Designing a nanobody against a Ktedonobacter Bro-N protein

Our target is a Bro-N domain-containing protein from the bacterium Ktedonobacter sp., possibly just one domain of it. Its site combines helices and loops rich in aromatic and aliphatic side chains.

Target sequence: MTNEPEQLHTSPFDATRQTTTEGGEYWSARDLAKLLSYSTWQKFQKVILQAQKACEQSGQAVADHFNHQVKMVPIGSGAQRNREDYQLSRYACYLLVQSKTYFTHFISS

Starting nanobody: EVQLVESGGGLVQTGDSLRLSCAASGSSSIILFMAWFRQAPGKQRELVARVDLFGNTEYADFAKVRFTISRDTAKQTVYLQMSSLRPEDTAVYYCAVATPRGDYWGQGTQVTVSS

Every structure and every effect on binding here is a computer prediction, not a measurement. Numbering is sequential along each chain and follows no antibody scheme.

At the start, the binder's CDR1 loop lies against target Phe13, Leu36, Val97, Gln98, Tyr102 and Phe103. CDR2 meets the helices, while CDR3 reaches target Leu36, Tyr102 and Phe103. Each trial mutates the best design so far, called the reference, and is compared with it. Mutations are always in the binder.

Should we worry that Ile30→Leu, Asn56→Ile and Thr57→Ala might spoil binding?

Result: No, they are predicted to enhance it, and this becomes the reference. CDR1 position 30 leaves target Phe13 and brushes target Pro12 and Leu35. In CDR2, Ile56 packs against target Tyr94, which asparagine only grazed, while position 57 makes no lasting contact either way. A nonpolar side chain against the tyrosine ring plausibly helps, though the mutations share the credit.

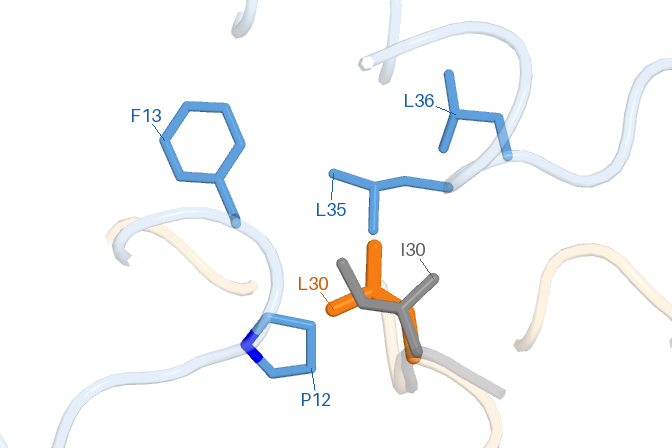
Ile30→Leu near target Pro12, Phe13, Leu35 and Leu36, with the old side chain gray, the new one orange and target residues blue. Each close-up shows one of several predicted models, with close polar atoms joined by dashes; the description keeps to bonds found in a majority of the models.

Do Ala35→Gly, Leu53→Trp and Val97→Tyr leave binding unchanged?

Result: No, predicted binding falls sharply, and the reference stays. Binder Ala35 rests on target Phe103, which binder Val97 skims, and Leu53 lies against target Phe13 and Val97. The variant has no reliable pose, so we can only infer that losing a methyl group or adding bulky rings spoils a close fit.

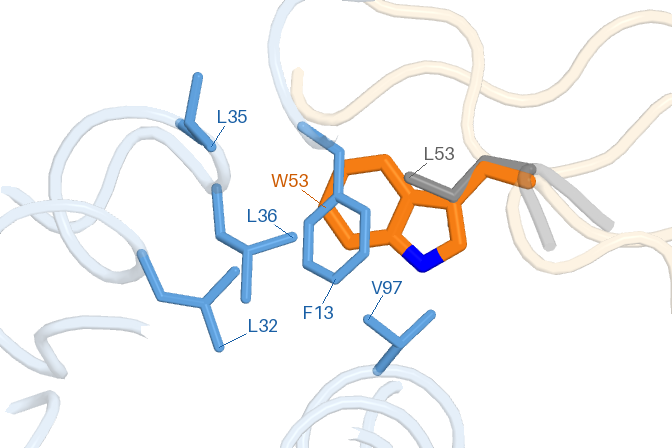
Leu53→Trp with target Phe13, Leu32, Leu35, Leu36 and Val97.

Should we count Thr99→Leu with Gly102→Asn as a gain-of-binding variant?

Result: Yes, it gains predicted binding and becomes the reference. Both positions are in CDR3. Leu99 only skims target Tyr102, as threonine did, and binder position 102 stays clear of the target. The contacts do not explain the gain.

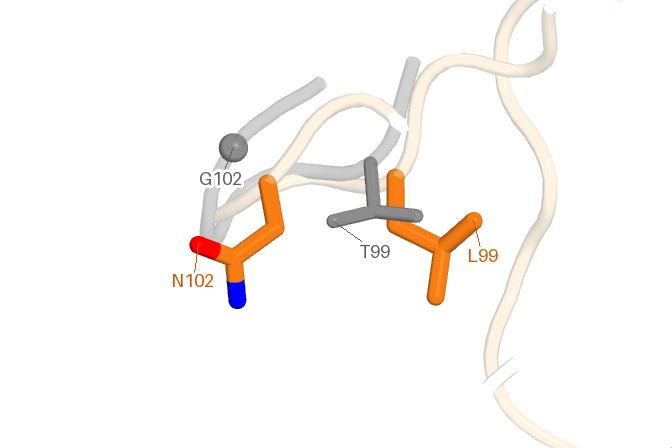
Thr99→Leu and Gly102→Asn, with no target residue close enough to draw.

Is Asp52→Trp with Phe54→Leu an upgrade or a downgrade?

Result: A large predicted downgrade, so we drop it. In CDR2, Asp52 packs on target Tyr94 and hydrogen-bonds to target Gln98, while Phe54 nestles among target Phe13, Arg90, Cys93, Tyr94 and Val97. The model cannot place the variant with confidence. Tryptophan lacks aspartate's accepting oxygens, and leucine may fill the helical patch less well than a flat ring.

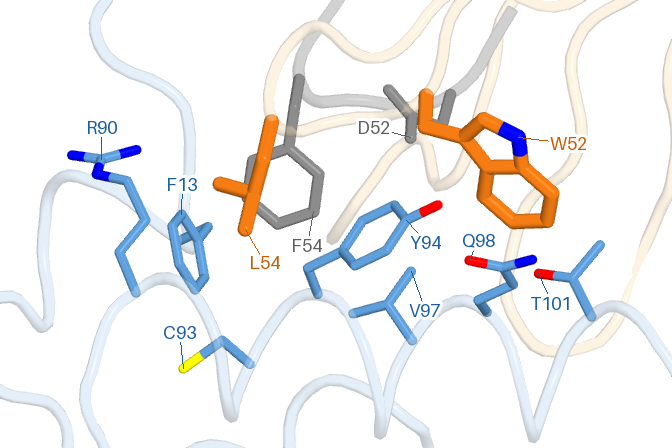
Phe54→Leu and Asp52→Trp with target Phe13, Arg90, Cys93, Tyr94, Val97 and Gln98.

What is the verdict on Leu30→Ile, Ile56→Asn and Ala57→Thr?

Result: Unfavorable, with weaker predicted binding, and the reference holds. This reverses the first trial. Position 30 moves from target Pro12 back to Phe13, position 57 remains out of contact, and binder Arg101 gains a hydrogen bond to the backbone of target Ser37. Asn56 still packs on target Tyr94, so any advantage of isoleucine there may lie in its nonpolar character rather than in contact alone.

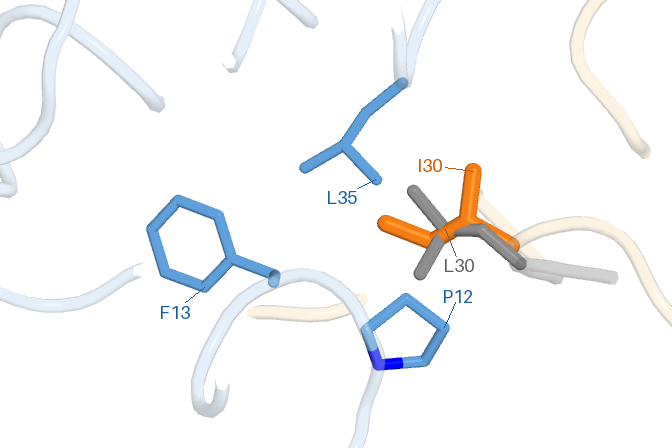
Leu30→Ile near target Pro12, Phe13 and Leu35.

How should Ala96→Val with Ala98→Val rank against the reference?

Result: Far below it in predicted binding, so both alanines stay. These CDR3 residues sit against target Phe103, and Ala98 also meets target Tyr102. No dependable pose emerges. Valine branches right next to the backbone, which may crowd the aromatic rings at either position.

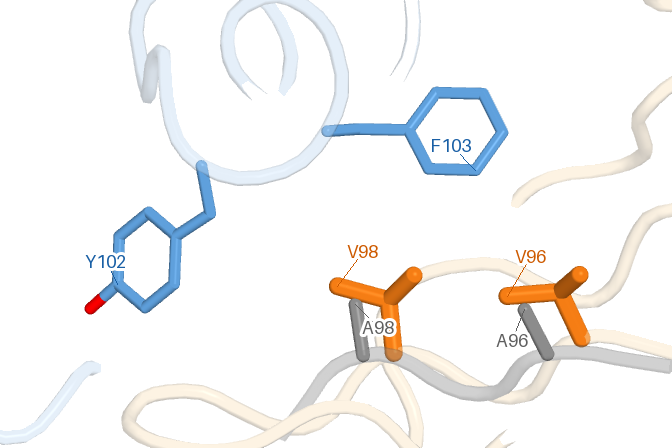
Ala98→Val and Ala96→Val beside target Tyr102 and Phe103.

Is there cause to fear for binding with Leu32→Ala and Ala96→Val?

Result: Yes, binding is predicted to worsen greatly, and we keep the reference. Binder Leu32 in CDR1 covers target Leu36 and Tyr102, which alanine is probably too short to do. Val96 may again crowd target Phe103, but the variant's placement is too uncertain to tell which matters.

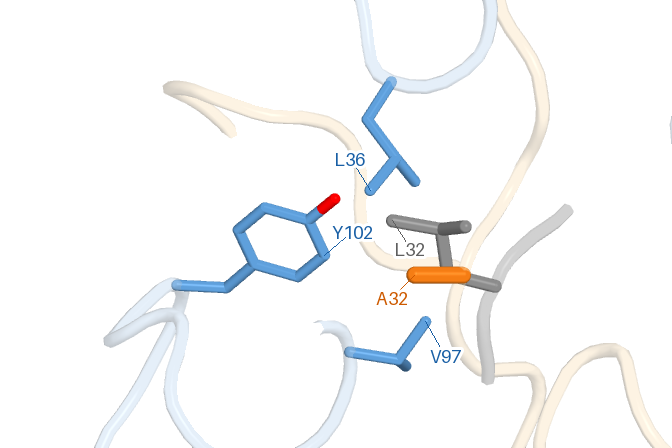
Leu32→Ala with target Leu36, Val97 and Tyr102.

Does binding stay the same with Leu53→Gly and Phe54→Pro?

Result: No, predicted binding drops steeply, and the pair is discarded. Both original residues lie on target Phe13 and Val97, with Phe54 also reaching Arg90, Cys93 and Tyr94. The model finds no convincing arrangement. Glycine and proline remove much hydrophobic surface and may also reshape CDR2.

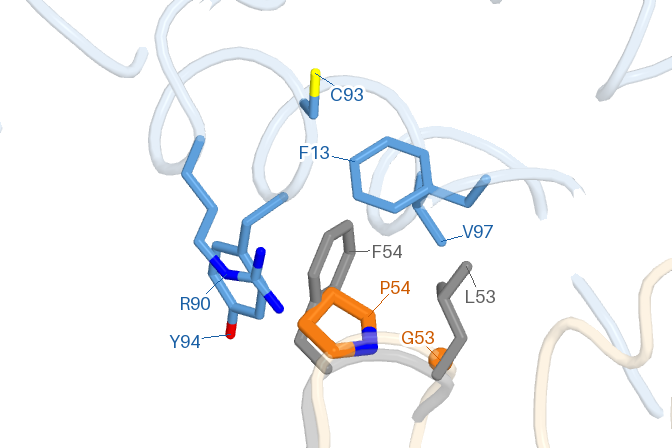
Phe54→Pro and Leu53→Gly, laid onto the earlier design's pose, with target Phe13, Arg90, Cys93, Tyr94 and Val97.

Does Asp52→Leu with Arg101→Ile qualify as a gain-of-binding variant?

Result: No, it loses much of its predicted binding, and the reference stands. Leu52 still packs on target Tyr94 but cannot hydrogen-bond to target Gln98, and Ile101 in CDR3 gives up arginine's contact with target Ser37. Binder Phe33 and Leu53 lose target Gln98 and Val97, respectively, although binder Leu30 gains target Leu35 and binder Asp103 gains target Tyr102. Extra packing apparently cannot replace what is lost.

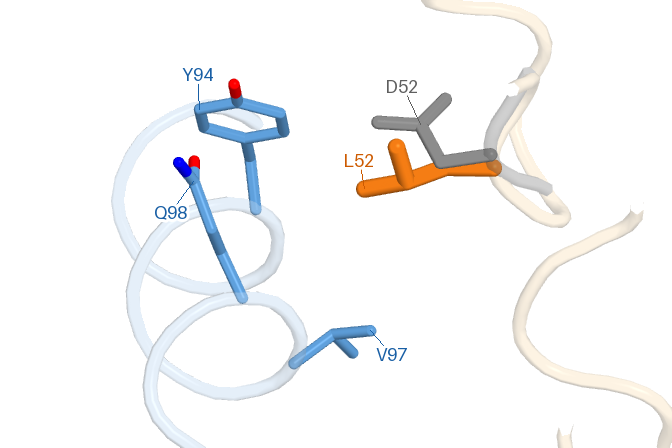
Asp52→Leu with target Tyr94, Val97 and Gln98.

Would Ile56→Trp with Ala96→Tyr be a step up or down?

Result: A long step down in the prediction, so neither is kept. Ile56 rests on target Tyr94 and Ala96 on target Phe103. Pairing rings with rings can be favorable, but needs room, and this variant yields no trustworthy pose. Every enlargement of position 96 so far has accompanied a large loss, though never as a lone mutation.

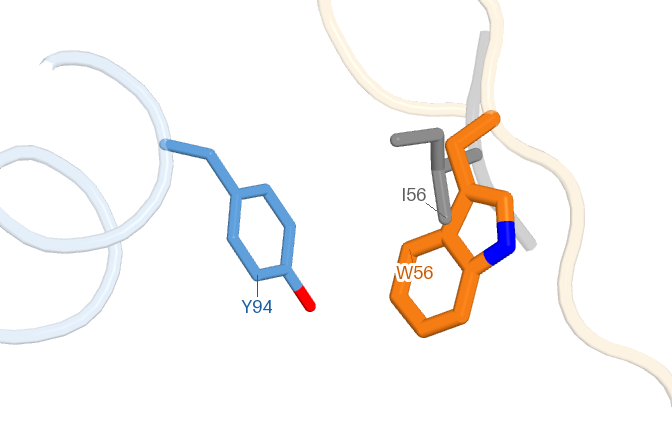
Ile56→Trp beside target Tyr94.

How should we judge Asp52→Arg with Arg101→Leu?

Result: Unfavorably, with much weaker predicted binding, and the reference remains. The model leaves the complex unresolved. Arginine replaces the short acceptor facing target Gln98 with a long, positive donor, while leucine removes the polar side chain beside target Ser37. Either could be responsible.

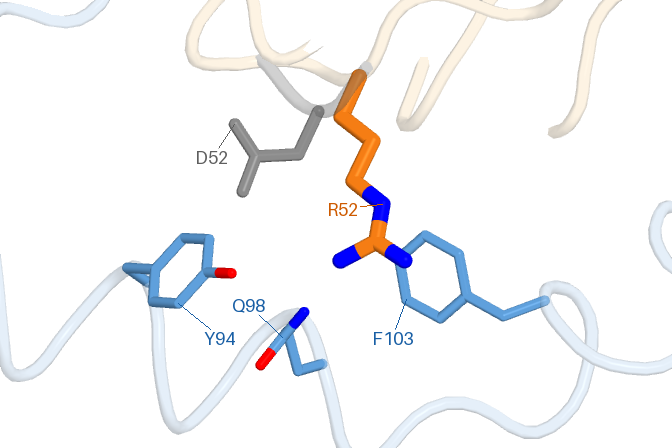
Asp52→Arg with target Tyr94, Gln98 and Phe103.

Where does Ser28→Phe with Glu58→Ile rank against the reference?

Result: Above it in predicted binding, making it the new reference. Ser28 in CDR1 grazes target Pro12, yet Phe28 has no persistent contact, and neither residue at CDR2 position 58 has one. Direct contacts offer no explanation.

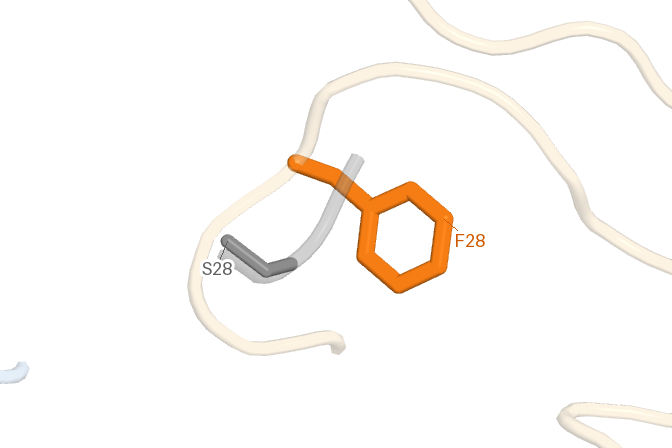
Ser28→Phe, with the old binder laid onto the new pose and no target residue near enough to show.

Should we be concerned that Ile58→Glu and Leu99→Thr might harm binding?

Result: Yes, binding is predicted to worsen, so Ile58 and Leu99 stay. Position 58 remains away from the target, and Thr99 brushes target Tyr102 where leucine now has no steady contact. These reversions may act indirectly, perhaps through loop shape, but the contacts cannot tell us.

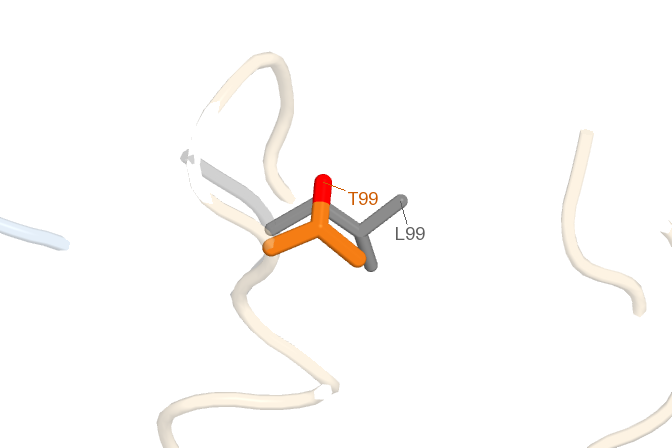
Leu99→Thr, with no target residue within drawing range.

Do Ala98→Gln and Asp103→Val leave binding where it is?

Result: No, predicted binding goes up, and we have a new reference. Binder Gln98 keeps alanine's packing on target Tyr102 and Phe103, adds Thr101, and hydrogen-bonds to the backbone of target Lys100 and Tyr102. Val103 gives up aspartate's hydrogen bond to the backbone of target Phe103 but packs on both aromatic residues. Glutamine, unbranched near its base, may reach the loop backbone without the crowding suspected for valine at 98, though neither mutation is tested alone.

Nearby, binder Leu32, Phe33 and Leu47 gain target Lys100, Thr101 and Thr104, respectively. Binder Phe33 loses target Tyr102, and framework Phe37 and Arg45 lose target Phe106.

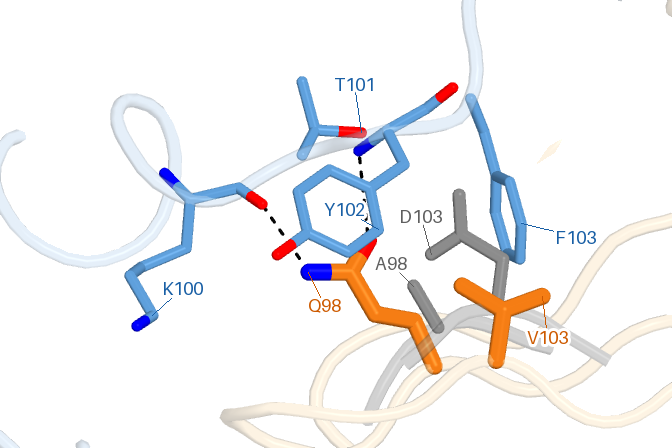
Ala98→Gln and Asp103→Val with target Lys100, Thr101, Tyr102 and Phe103.

Can we call Phe28→Ser with Met34→Asn a gain-of-binding variant?

Result: No, it loses predicted binding and is set aside. Position 28 stays out of contact, and Asn34 loses methionine's light touch on target Phe103. The pose shifts: binder Leu32, Phe33 and Leu47 lose their newly gained contacts, while Leu30 picks up target Leu35 and Leu32 picks up target Tyr102. Met34 typically points into a nanobody's core, so a polar replacement may unsettle CDR1.

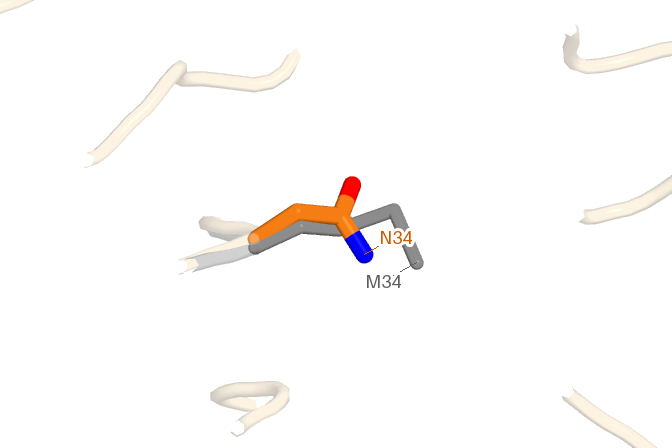
Met34→Asn, with the old binder laid onto the new pose and no target residue close enough to appear.

Are Phe33→Met, Ala35→Leu and Leu53→Val together an upgrade or a downgrade?

Result: A severe predicted downgrade, leaving the reference in place. Phe33 spans target Val97, Gln98, Thr101 and Phe103, whereas methionine merely grazes Gln98. Val53 abandons target Phe13 and Val97 and only brushes Ser11. Binder Leu35 still packs on target Phe103, but Arg50 loses its hydrogen bond to that residue's backbone, and Leu47 loses target Thr104 and His105. All the replacements are hydrophobic, suggesting that shape matters too.

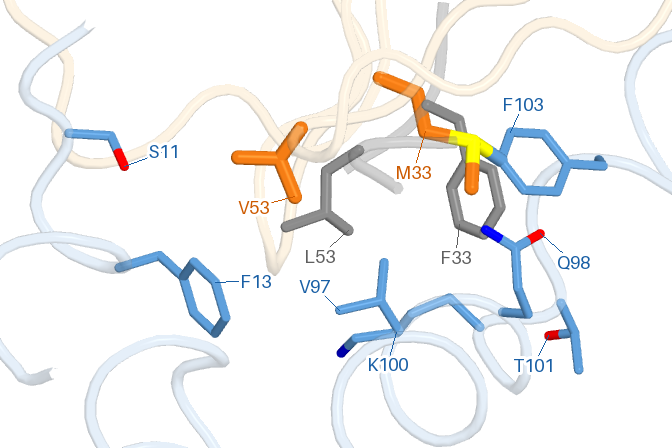
Phe33→Met and Leu53→Val with target Ser11, Phe13, Val97, Gln98, Thr101 and Phe103.

What is the binding verdict on Arg50→Ser, Val97→Met and Pro100→Gly?

Result: Unfavorable, with far weaker predicted binding, so we retain the reference. Arg50 in CDR2 packs on target Thr101 and Phe103 and hydrogen-bonds to target Gln98 and the Phe103 backbone. Binder Val97 skims target Phe103, and Pro100 rests on target Leu36 while its backbone hydrogen-bonds to target Lys100. The variant cannot be positioned reliably. Serine probably lacks arginine's reach, and glycine may loosen CDR3.

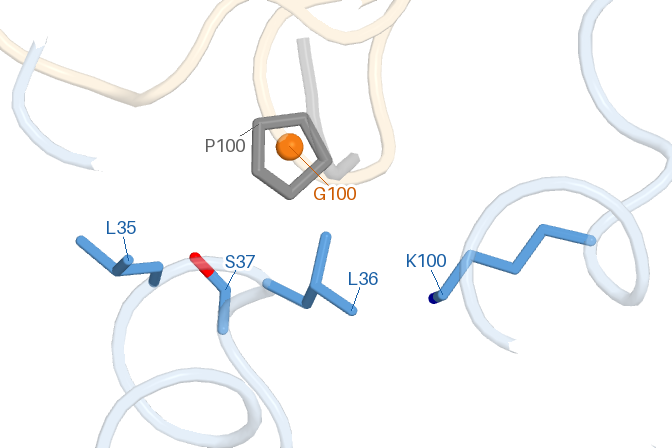
Pro100→Gly with target Leu35, Leu36, Ser37 and Lys100.

The best design overall comes from the fourteenth trial and carries Ser28→Phe, Ile30→Leu, Asn56→Ile, Thr57→Ala, Glu58→Ile, Ala98→Gln, Thr99→Leu, Gly102→Asn and Asp103→Val. Its predicted binding is far better than the start's, with moderate confidence in the modelled interface.

Final design: EVQLVESGGGLVQTGDSLRLSCAASGSFSLILFMAWFRQAPGKQRELVARVDLFGIAIYADFAKVRFTISRDTAKQTVYLQMSSLRPEDTAVYYCAVQLPRNVYWGQGTQVTVSS

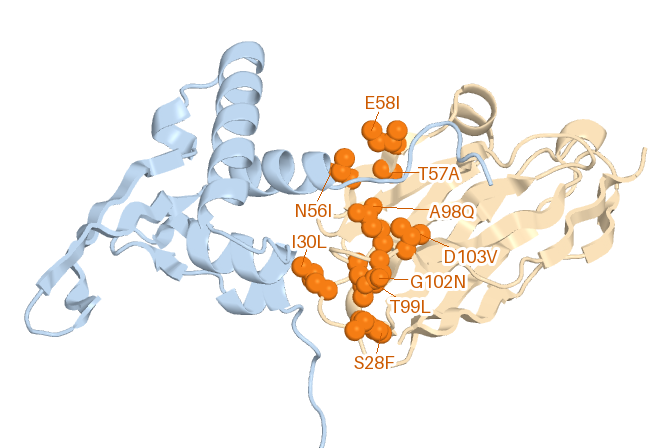
The whole final complex, with the target pale blue, the binder pale orange and side chains that differ from the start as orange spheres.

So what does this target want? Since mutations came in groups, each preference is an inference. On the target's helices, the predictions favor well-fitted hydrophobic side chains: binder Phe54 and Leu53 over Phe13 and Val97, Ile56 on Tyr94, and Leu32 and Pro100 on Leu36. Around target Phe103, they favor aromatic Phe33, small alanines at 35 and 96, and nonpolar Val103, with framework Phe37, Glu46, Leu47 and Trp105 meeting the loop beyond.

They also favor precisely placed polar groups: binder Asp52 and Arg50 toward target Gln98, and binder Arg50, Gln98 and Arg101 toward the target's loop backbone. Phe28, Ile58, Leu99 and Asn102 accompany predicted gains for reasons the contacts leave open. The predictions argue against enlarging the alanines at 35 and 96, trimming the hydrophobic anchors, making Met34 polar, or trading hydrogen-bonding side chains at 50, 52 and 101 for ones that cannot reach the same partners.